The target is a protein from Bacteroidota containing a SYY-like C-terminal domain of the kind found in tyrosine–tRNA ligase.

Target sequence: MNIEERDLLDIFEGVPQFDIAKSDLEPGIQIIDLLAQKSKVFQSNGEARRMLQSNAVSINKLKVTADKVLKLDDLIKGKYILVQKGKKNYFLLKVV

Starting binder, a nanobody: QVQLVESGGGLVQAGGSLRLSCAASGLTFSTYATGWFRQAPGKEREFVAAIIWDDLINYADSVKGRFTISRDNSKNTQYLQMNSLKPEDTAVYYCAAFSLSGFGFRGGGAYWGQGTQVTVSS

Folding the sequences together gives this model.
């Protein structure tokens, strides 16, 4: 059974969302660049690094470290990345 | 085999309350994004409420303040407490579970119950 894109967008209604260019992901993108430069999940590279070093960041429910490189095969339904910042801050990245 | 079984629907007067339950087998709710959707005759399915794993709870604007979603992980059951019901809440209510874990492997799977009817009379 497959999740429909509509169902995903519905359950995350009201969660902050950012658009990410597909071209930024195709060669692979460093997690800090994704979360602090290509989106505003973090306000700075320093903030992102500190949270990653404290194991406070998850991508698609898996904890990640600052050396993570995201690629197209990391996407939910080929389009989405779910970011968890700390315990309760969720962001949905939509690849366009 | 995954099964989601809803119960607790029925006929109720406007202003009344109902509590829906959804018991799961074949999966563990705490590892899923779980929630409730509804569909009135001739309309598209619409989102009602969700618990994303154990942390994030979202509601559709039309039910905020009236409905409360909860989950009892020891019973592998989620609930929807519906208060201050209105005729426009009349619909079949579906329990759902969505797998959003893993980096694209087996894509996000969705499991749906068969639904329970809620009818709110004026």

The site spans the target's N-terminal stretch, the helix bearing Asp7, Ile11 and Phe12, the loop at Asn60 and Lys61, and the strands carrying Leu82 and Tyr90. Numbering is sequential along each chain, with no antibody scheme applied. All structures and binding effects here are computed estimates, and none is measured. Each round changes the template, the best binder so far.

Round 1 changes Phe98 to Ile and Leu100 to Arg in CDR3. Predicted binding deteriorates. In the template, Phe98 rests on target Ile3, Asp7 and Ile11, and Leu100 on target Phe12. The variant cannot be placed reliably. Putting a charge against this largely nonpolar surface is a plausible cost, though either change could be responsible.

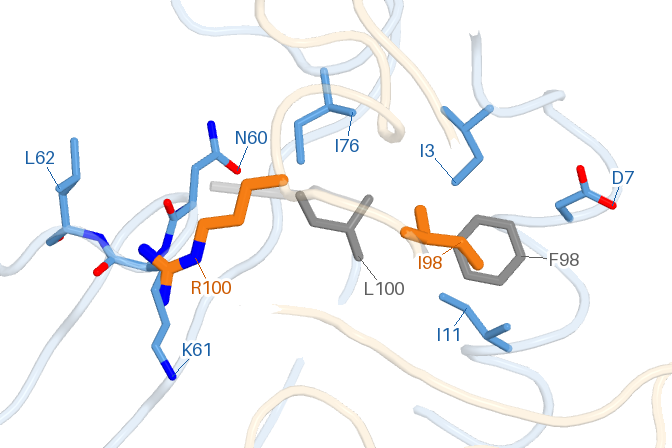
Phe98 to Ile and Leu100 to Arg near target Ile3, Asp7 and Ile11, with old side chains gray, new ones orange and target residues blue. Only one of the repeated predictions is pictured each time, with dashes for its possible hydrogen bonds; only those that persist from model to model count as bonds in the text.

Round 2 changes Gly108 to Thr and Ala110 to Val in CDR3. The modelled interaction is preserved, and the template stays. Val110 adds target Asn2 to alanine's contact with Ile3, while Thr108, like the glycine, only grazes the target. Small branched side chains seem to fit here without adding much.

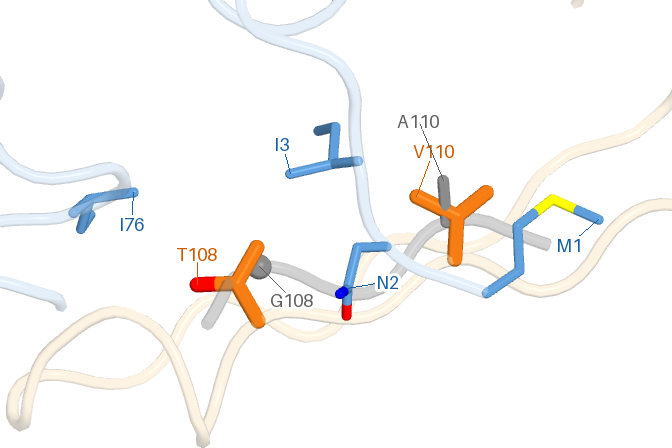
Ala110 to Val and Gly108 to Thr beside target Asn2, Ile3 and Ile76.

Round 3 changes Phe98 to Leu and Phe103 to Lys, also in CDR3. In the prediction, this looks like a wash and is not kept. Leu98 retains target Ile3 and Ile11 but loses Asp7. Lys103 gives up phenylalanine's packing on target Asn60 and Leu62, so neither ring appears essential.

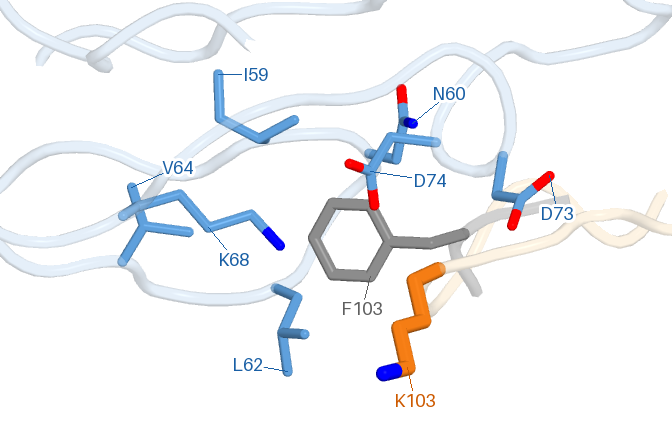
Phe103 to Lys near target Asn60 and Leu62.

Round 4 changes Leu100 to Arg and Phe103 to Tyr. The pair is expected to make binding weaker. The old side chains meet target Phe12, Asn60 and Leu62; the new arrangement is uncertain. Arg100 is shared with round 1 and position 103 has tolerated a bigger chemical change, so suspicion falls on the arginine.

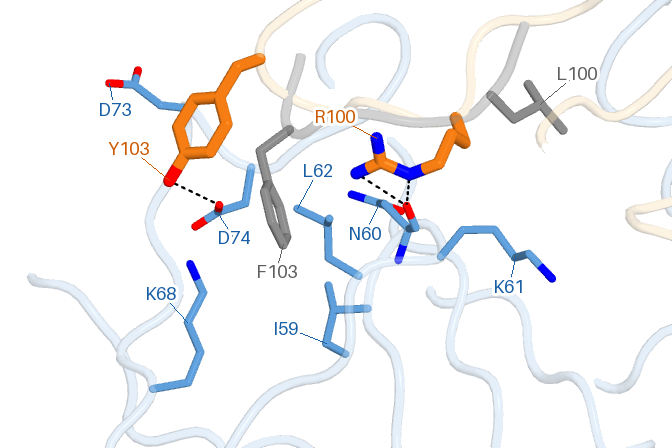
Leu100 to Arg and Phe103 to Tyr near target Asn60, Lys61 and Leu62.

Round 5 changes Trp53 to Asp in CDR2 and Phe98 to Ala. Computed binding deteriorates, and no dependable pose emerges. Trp53 normally covers target Lys61, Leu82 and Tyr90, while Phe98 covers the Ile3 and Ile11 patch. Removing both rings probably sacrifices too much buried surface.

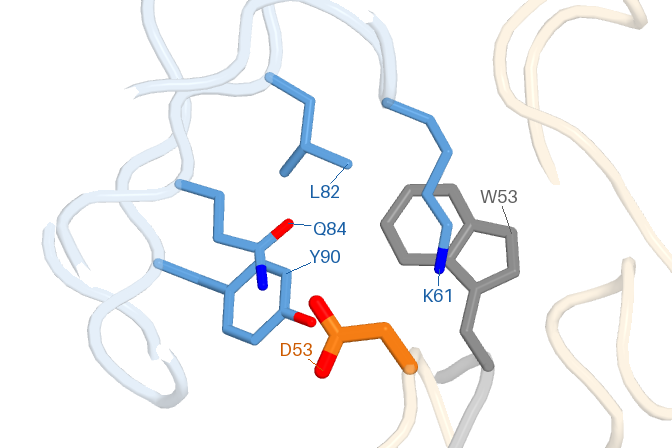
Trp53 to Asp beside target Lys61, Leu82 and Tyr90.

Round 6 changes Asn58 to Gln in CDR2 and Gly108 to Arg. The predicted interaction holds level, leaving the template in place. Asn58 hydrogen-bonds to the target backbone at Ile11 and Glu13, and the longer Gln58 keeps only the Ile11 bond. Arg108 finds no lasting partner where glycine had little contact to lose.

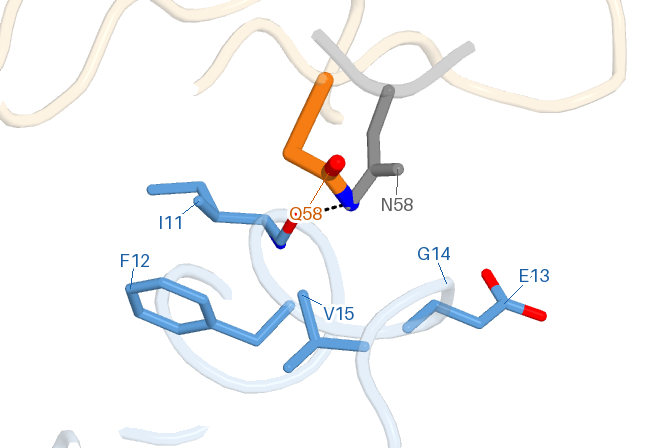
Asn58 to Gln beside target Ile11 and Glu13.

Round 7 changes Ile52 to Phe in CDR2 and Ser101 to Glu in CDR3. The model makes this an improvement, and it becomes the template. Ile52 reaches only target Phe12, whereas Phe52 spans Ile11, Phe12 and Tyr90. Glu101 loses serine's faint contacts, so the broader ring is the likelier contributor. Binder Asp54 and Thr31 also gain hydrogen bonds involving target Lys88 and Lys61, respectively, while binder Asp55 releases target Tyr90.

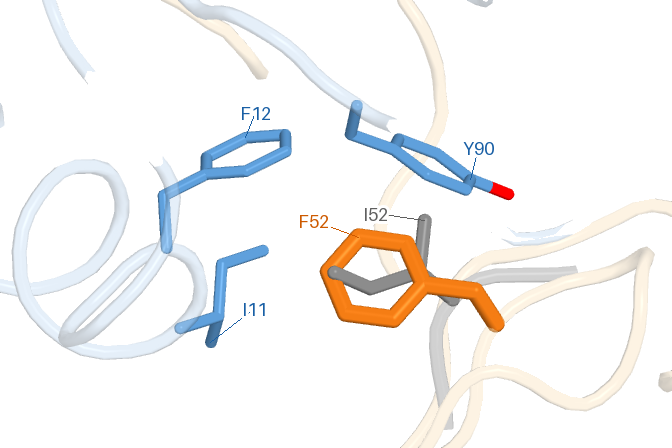
Ile52 to Phe among target Ile11, Phe12 and Tyr90.

Round 8 changes Trp53 to Asp and Gly102 to Ile in CDR3. Binding is predicted to be weaker. Asp53 forms a salt bridge with target Lys61 and a hydrogen bond with Tyr90, but abandons tryptophan's packing, including Leu82 and Gln84. Position 102 has no steady contact either way. The binder shifts and loses the new Thr31 and Asp54 bonds, suggesting that polar pairing does not replace the ring's bulk.

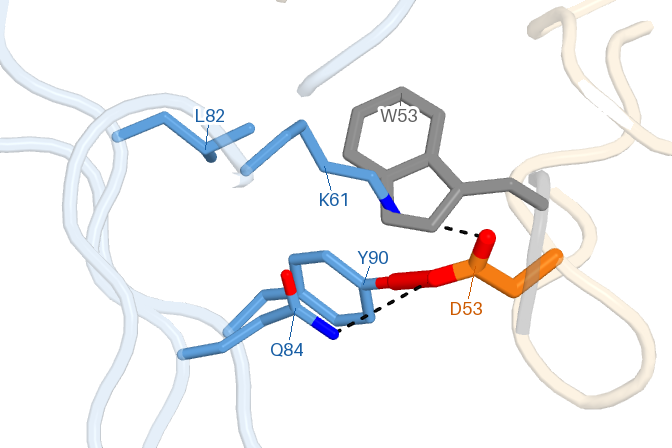
Trp53 to Asp among target Lys61, Leu82, Gln84 and Tyr90.

Round 9 changes Leu56 to Ile in CDR2 and Gly104 to Tyr in CDR3. Predicted binding deteriorates sharply, with no trustworthy pose. In the template, Leu56 lies against target Lys88 and Tyr90, and Gly104 just brushes target Glu4 and Lys77. Altered branching might spoil the first fit, or losing glycine might restrict the loop.

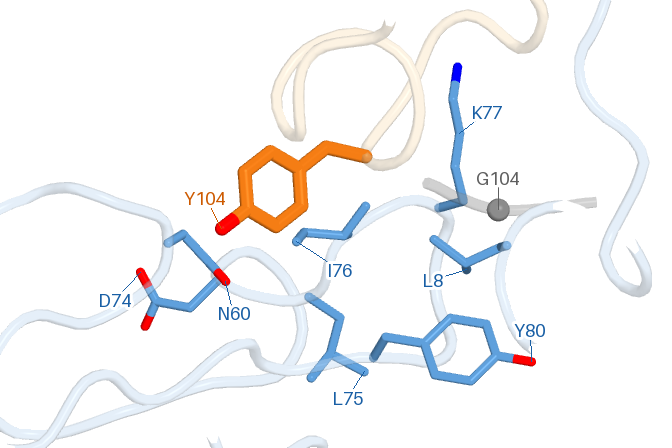
Gly104 to Tyr near target Leu75, Ile76 and Lys77.

Round 10 changes Trp53 to Thr and Phe105 to Arg in CDR3. The computed interaction is undermined. Of tryptophan's four target partners, Thr53 keeps only Tyr90, and Arg105 loses a faint contact with target Lys77. Again the binder shifts and its Thr31 and Asp54 bonds vanish, consistent with Trp53 helping to seat it.

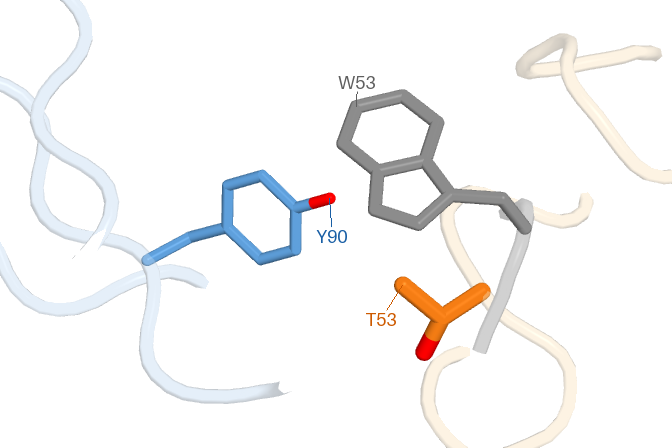
Trp53 to Thr beside target Tyr90.

Round 11 changes Asn58 to His and Gly108 to Lys. The modelled variant looks like a step backward. His58 makes neither of asparagine's backbone bonds and only skims target Glu13, while Lys108 loses glycine's light touch on target Lys77. The pose moves, and binder framework residue Phe47 leaves target Asp10 and Ile11. Histidine may suit this spot poorly.

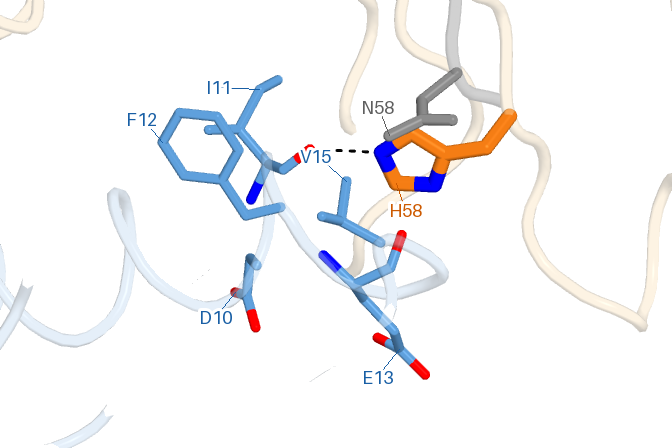
Asn58 to His near target Ile11, Phe12 and Glu13.

Round 12 changes Phe105 to Tyr and Gly108 to Trp. The pair should make binding tighter, by the prediction, and forms the new template. Tyr105 remains peripheral, but Trp108 replaces almost no contact with packing on target Leu8, Asn60, Ile76 and Leu82. Neighbouring CDR3 residues gain contacts too. A large ring plausibly reaches nonpolar surface that Thr, Arg and Lys did not, though it is not tested alone.

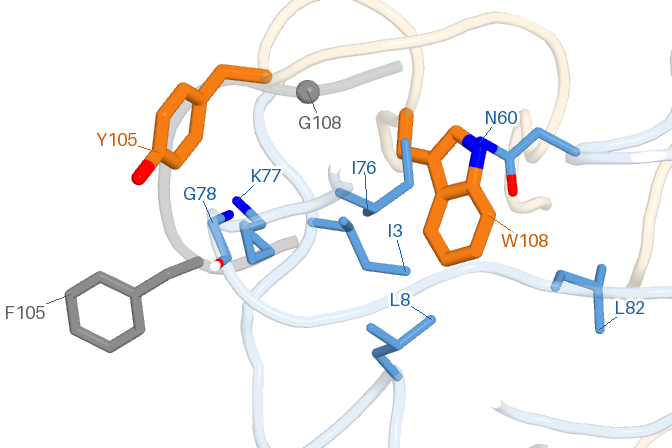
Gly108 to Trp and Phe105 to Tyr near target Leu8, Asn60, Ile76 and Leu82.

Round 13 changes Asp55 to Glu in CDR2 and Ala110 to Asp. Modelled binding deteriorates greatly. Asp110 trades alanine's backbone bond with target Met1 for a bond to the Ile3 backbone and contact with Asn2. Glu55 loses only a marginal contact with target Lys88, but the Thr31 and Asp54 bonds to the target's two lysines also disappear. Disturbance around CDR2 may outweigh the new contacts.

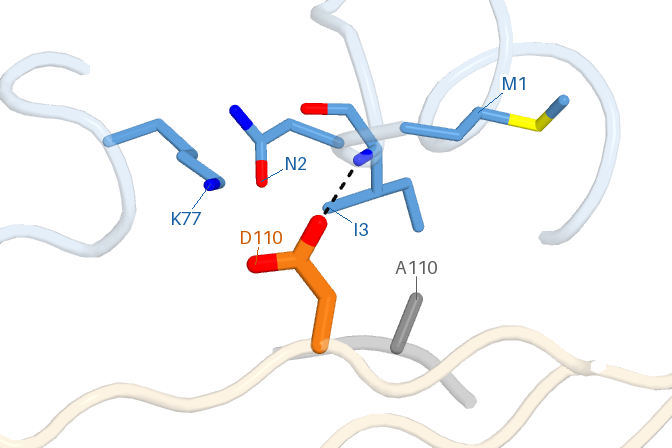
Ala110 to Asp beside target Met1, Asn2 and Ile3.

Round 14 changes Asn58 to Leu and Ala110 to Asp. The predicted interaction is strengthened, and both changes enter the template. Leu58 exchanges two backbone hydrogen bonds for packing on target Ile11, Phe12 and Val15, a natural match for a nonpolar side chain. Asp110 repeats its round 13 contacts, and binder Arg45 and Tyr94 again reach target Met1. Asp110 is evidently tolerable, which points to Glu55 as the earlier problem.

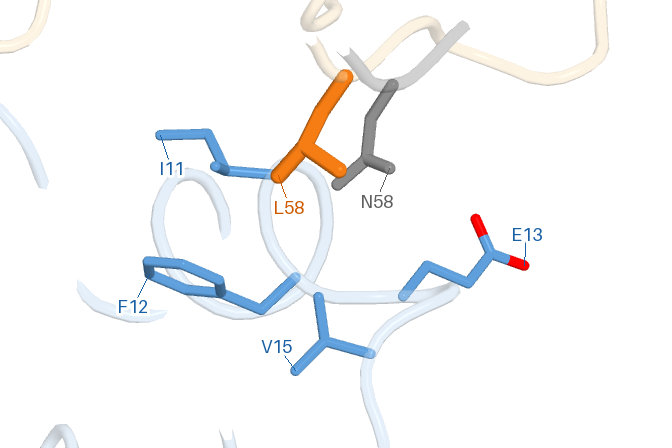
Asn58 to Leu among target Ile11, Phe12 and Val15.

Round 15 changes Thr31 to Asn in CDR1 and Asp54 to Glu in CDR2. The prediction is a large step backward. Thr31 has a backbone-mediated bond to target Lys61, and Asp54 bonds to target Tyr90 and the Lys88 backbone. Neither replacement holds a contact, and the binder shifts. Glutamate keeps the charge, so its extra length may be the difficulty at position 54.

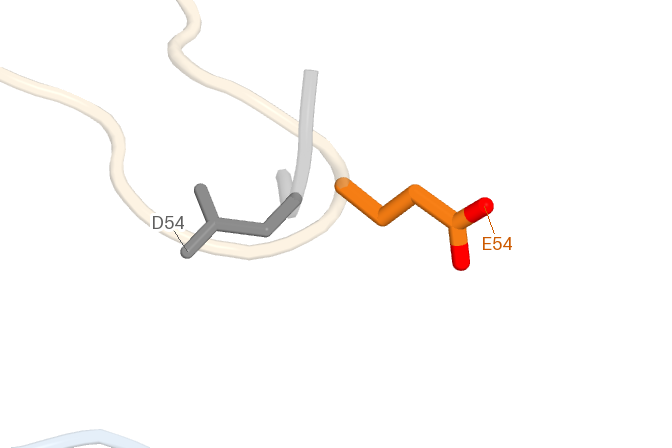
Asp54 to Glu, with no target residue near enough to be drawn.

Round 16 changes Phe52 to Ile and Phe98 to Trp. Binding is expected to be much weaker. Ile52 retreats to target Phe12 alone, giving up Ile11 and Tyr90. Trp98 adds target Ile11 to the existing Ile3 contact, yet the pose moves and the Thr31 and Asp54 bonds to the lysines go. This mirrors round 7, although tryptophan's bulk could contribute.

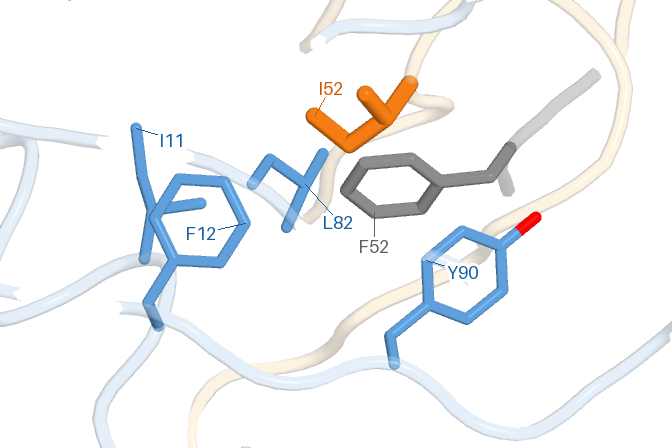
Phe52 to Ile near target Ile11, Phe12 and Tyr90.

Round 17 changes Asp54 to Thr and Asp110 to Ser. Computed binding falls steeply. Thr54 still bonds to target Tyr90, but switches its backbone partner from Lys88 to Lys87 and loses aspartate's packing. Ser110 keeps target Ile3 and bonds to Met1 but drops Asn2, while binder Arg45 releases the N-terminus. With so much bonding retained, the contacts do not fully explain the fall.

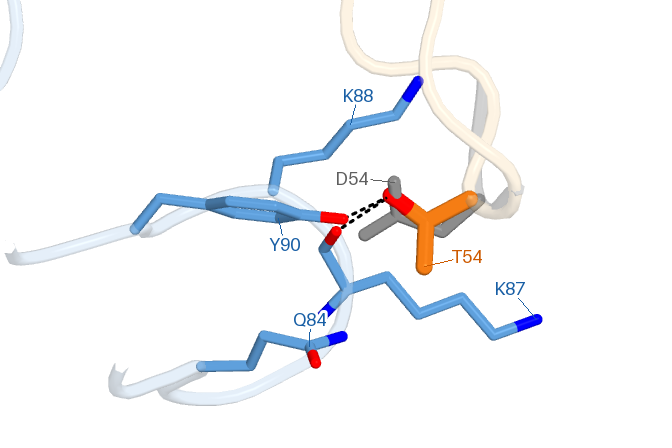
Asp54 to Thr beside target Lys87, Lys88 and Tyr90.

Round 18 changes Asp55 to Phe and Ser99 to Ile in CDR3. The modelled interaction is badly undermined, and the binder's placement is unresolved. The original residues only graze target Lys88 and Lys61, respectively, so lost contacts explain little. These small polar residues may instead support the shapes of their loops.

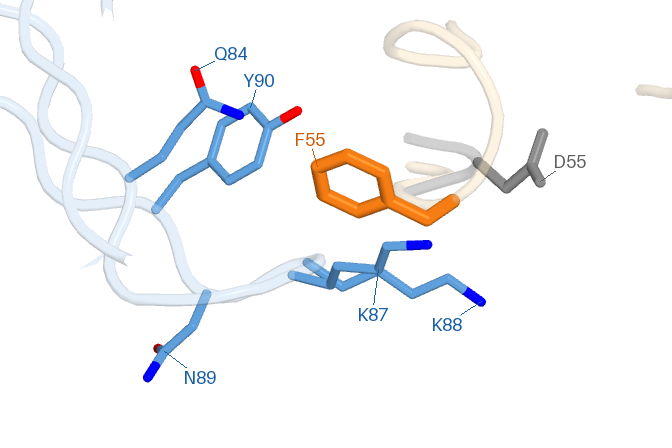
Asp55 to Phe near target Lys87, Lys88 and Tyr90.

Round 19 changes Phe52 to Ile and Asp54 to Glu. In the model, this looks like a major setback. Ile52 again keeps only target Phe12, and Glu54 again loses target Lys88 and Tyr90. Binder Asp55 picks up a bond to Tyr90, apparently too little to compensate. The repeated losses suggest that both template residues suit this surface.

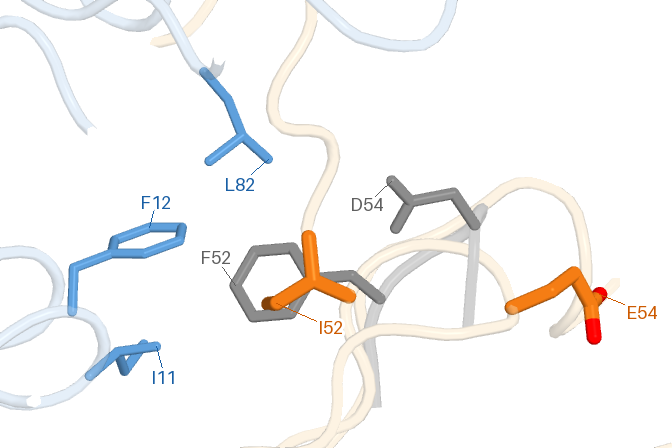
Phe52 to Ile and Asp54 to Glu near target Ile11, Phe12 and Leu82.

The best design overall comes from round 14 and carries Ile52 to Phe, Asn58 to Leu, Ser101 to Glu, Phe105 to Tyr, Gly108 to Trp and Ala110 to Asp. It is predicted to bind far better than the starting nanobody, with a confidently modelled interface.

Final sequence: QVQLVESGGGLVQAGGSLRLSCAASGLTFSTYATGWFRQAPGKEREFVAAIFWDDLILYADSVKGRFTISRDNSKNTQYLQMNSLKPEDTAVYYCAAFSLEGFGYRGWGDYWGQGTQVTVSS

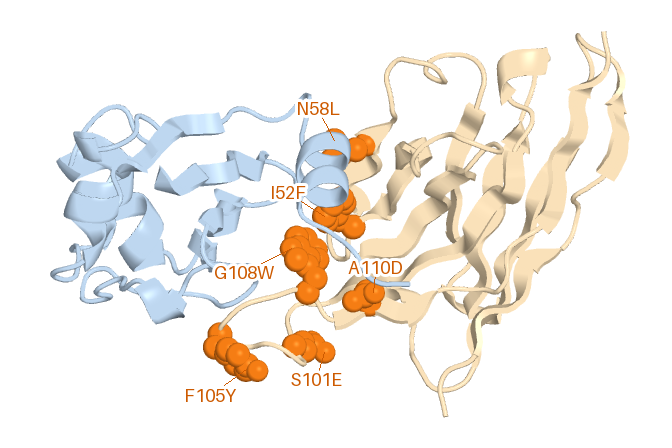
The final complex, with the target pale blue, the binder pale orange and side chains that differ from the start as orange spheres.

The predictions favor broad nonpolar coverage of target Ile11, Phe12 and Val15, supplied by binder Phe52 and Leu58 alongside framework Phe37 and Phe47. They favor a large ring at binder position 53, against target Lys61, Leu82 and Gln84, and a short aspartate at 54, bonding to target Tyr90 and the Lys88 backbone, with Leu56 packed alongside.

At the target's N-terminus, the favored binder gathers Phe98, Trp108, Asp110 and Trp112 around Ile3, which is Trp108's remaining packing partner in the final model. Binder Glu44, Arg45 and Glu101 add salt bridges with target Arg6, Asp7 and Lys61, respectively.

Since every change is tested in a pair, individual preferences remain inferences. The predictions argue most consistently against shrinking binder Phe52 or Trp53, replacing Asp54 or Asp55, and putting arginine at position 100.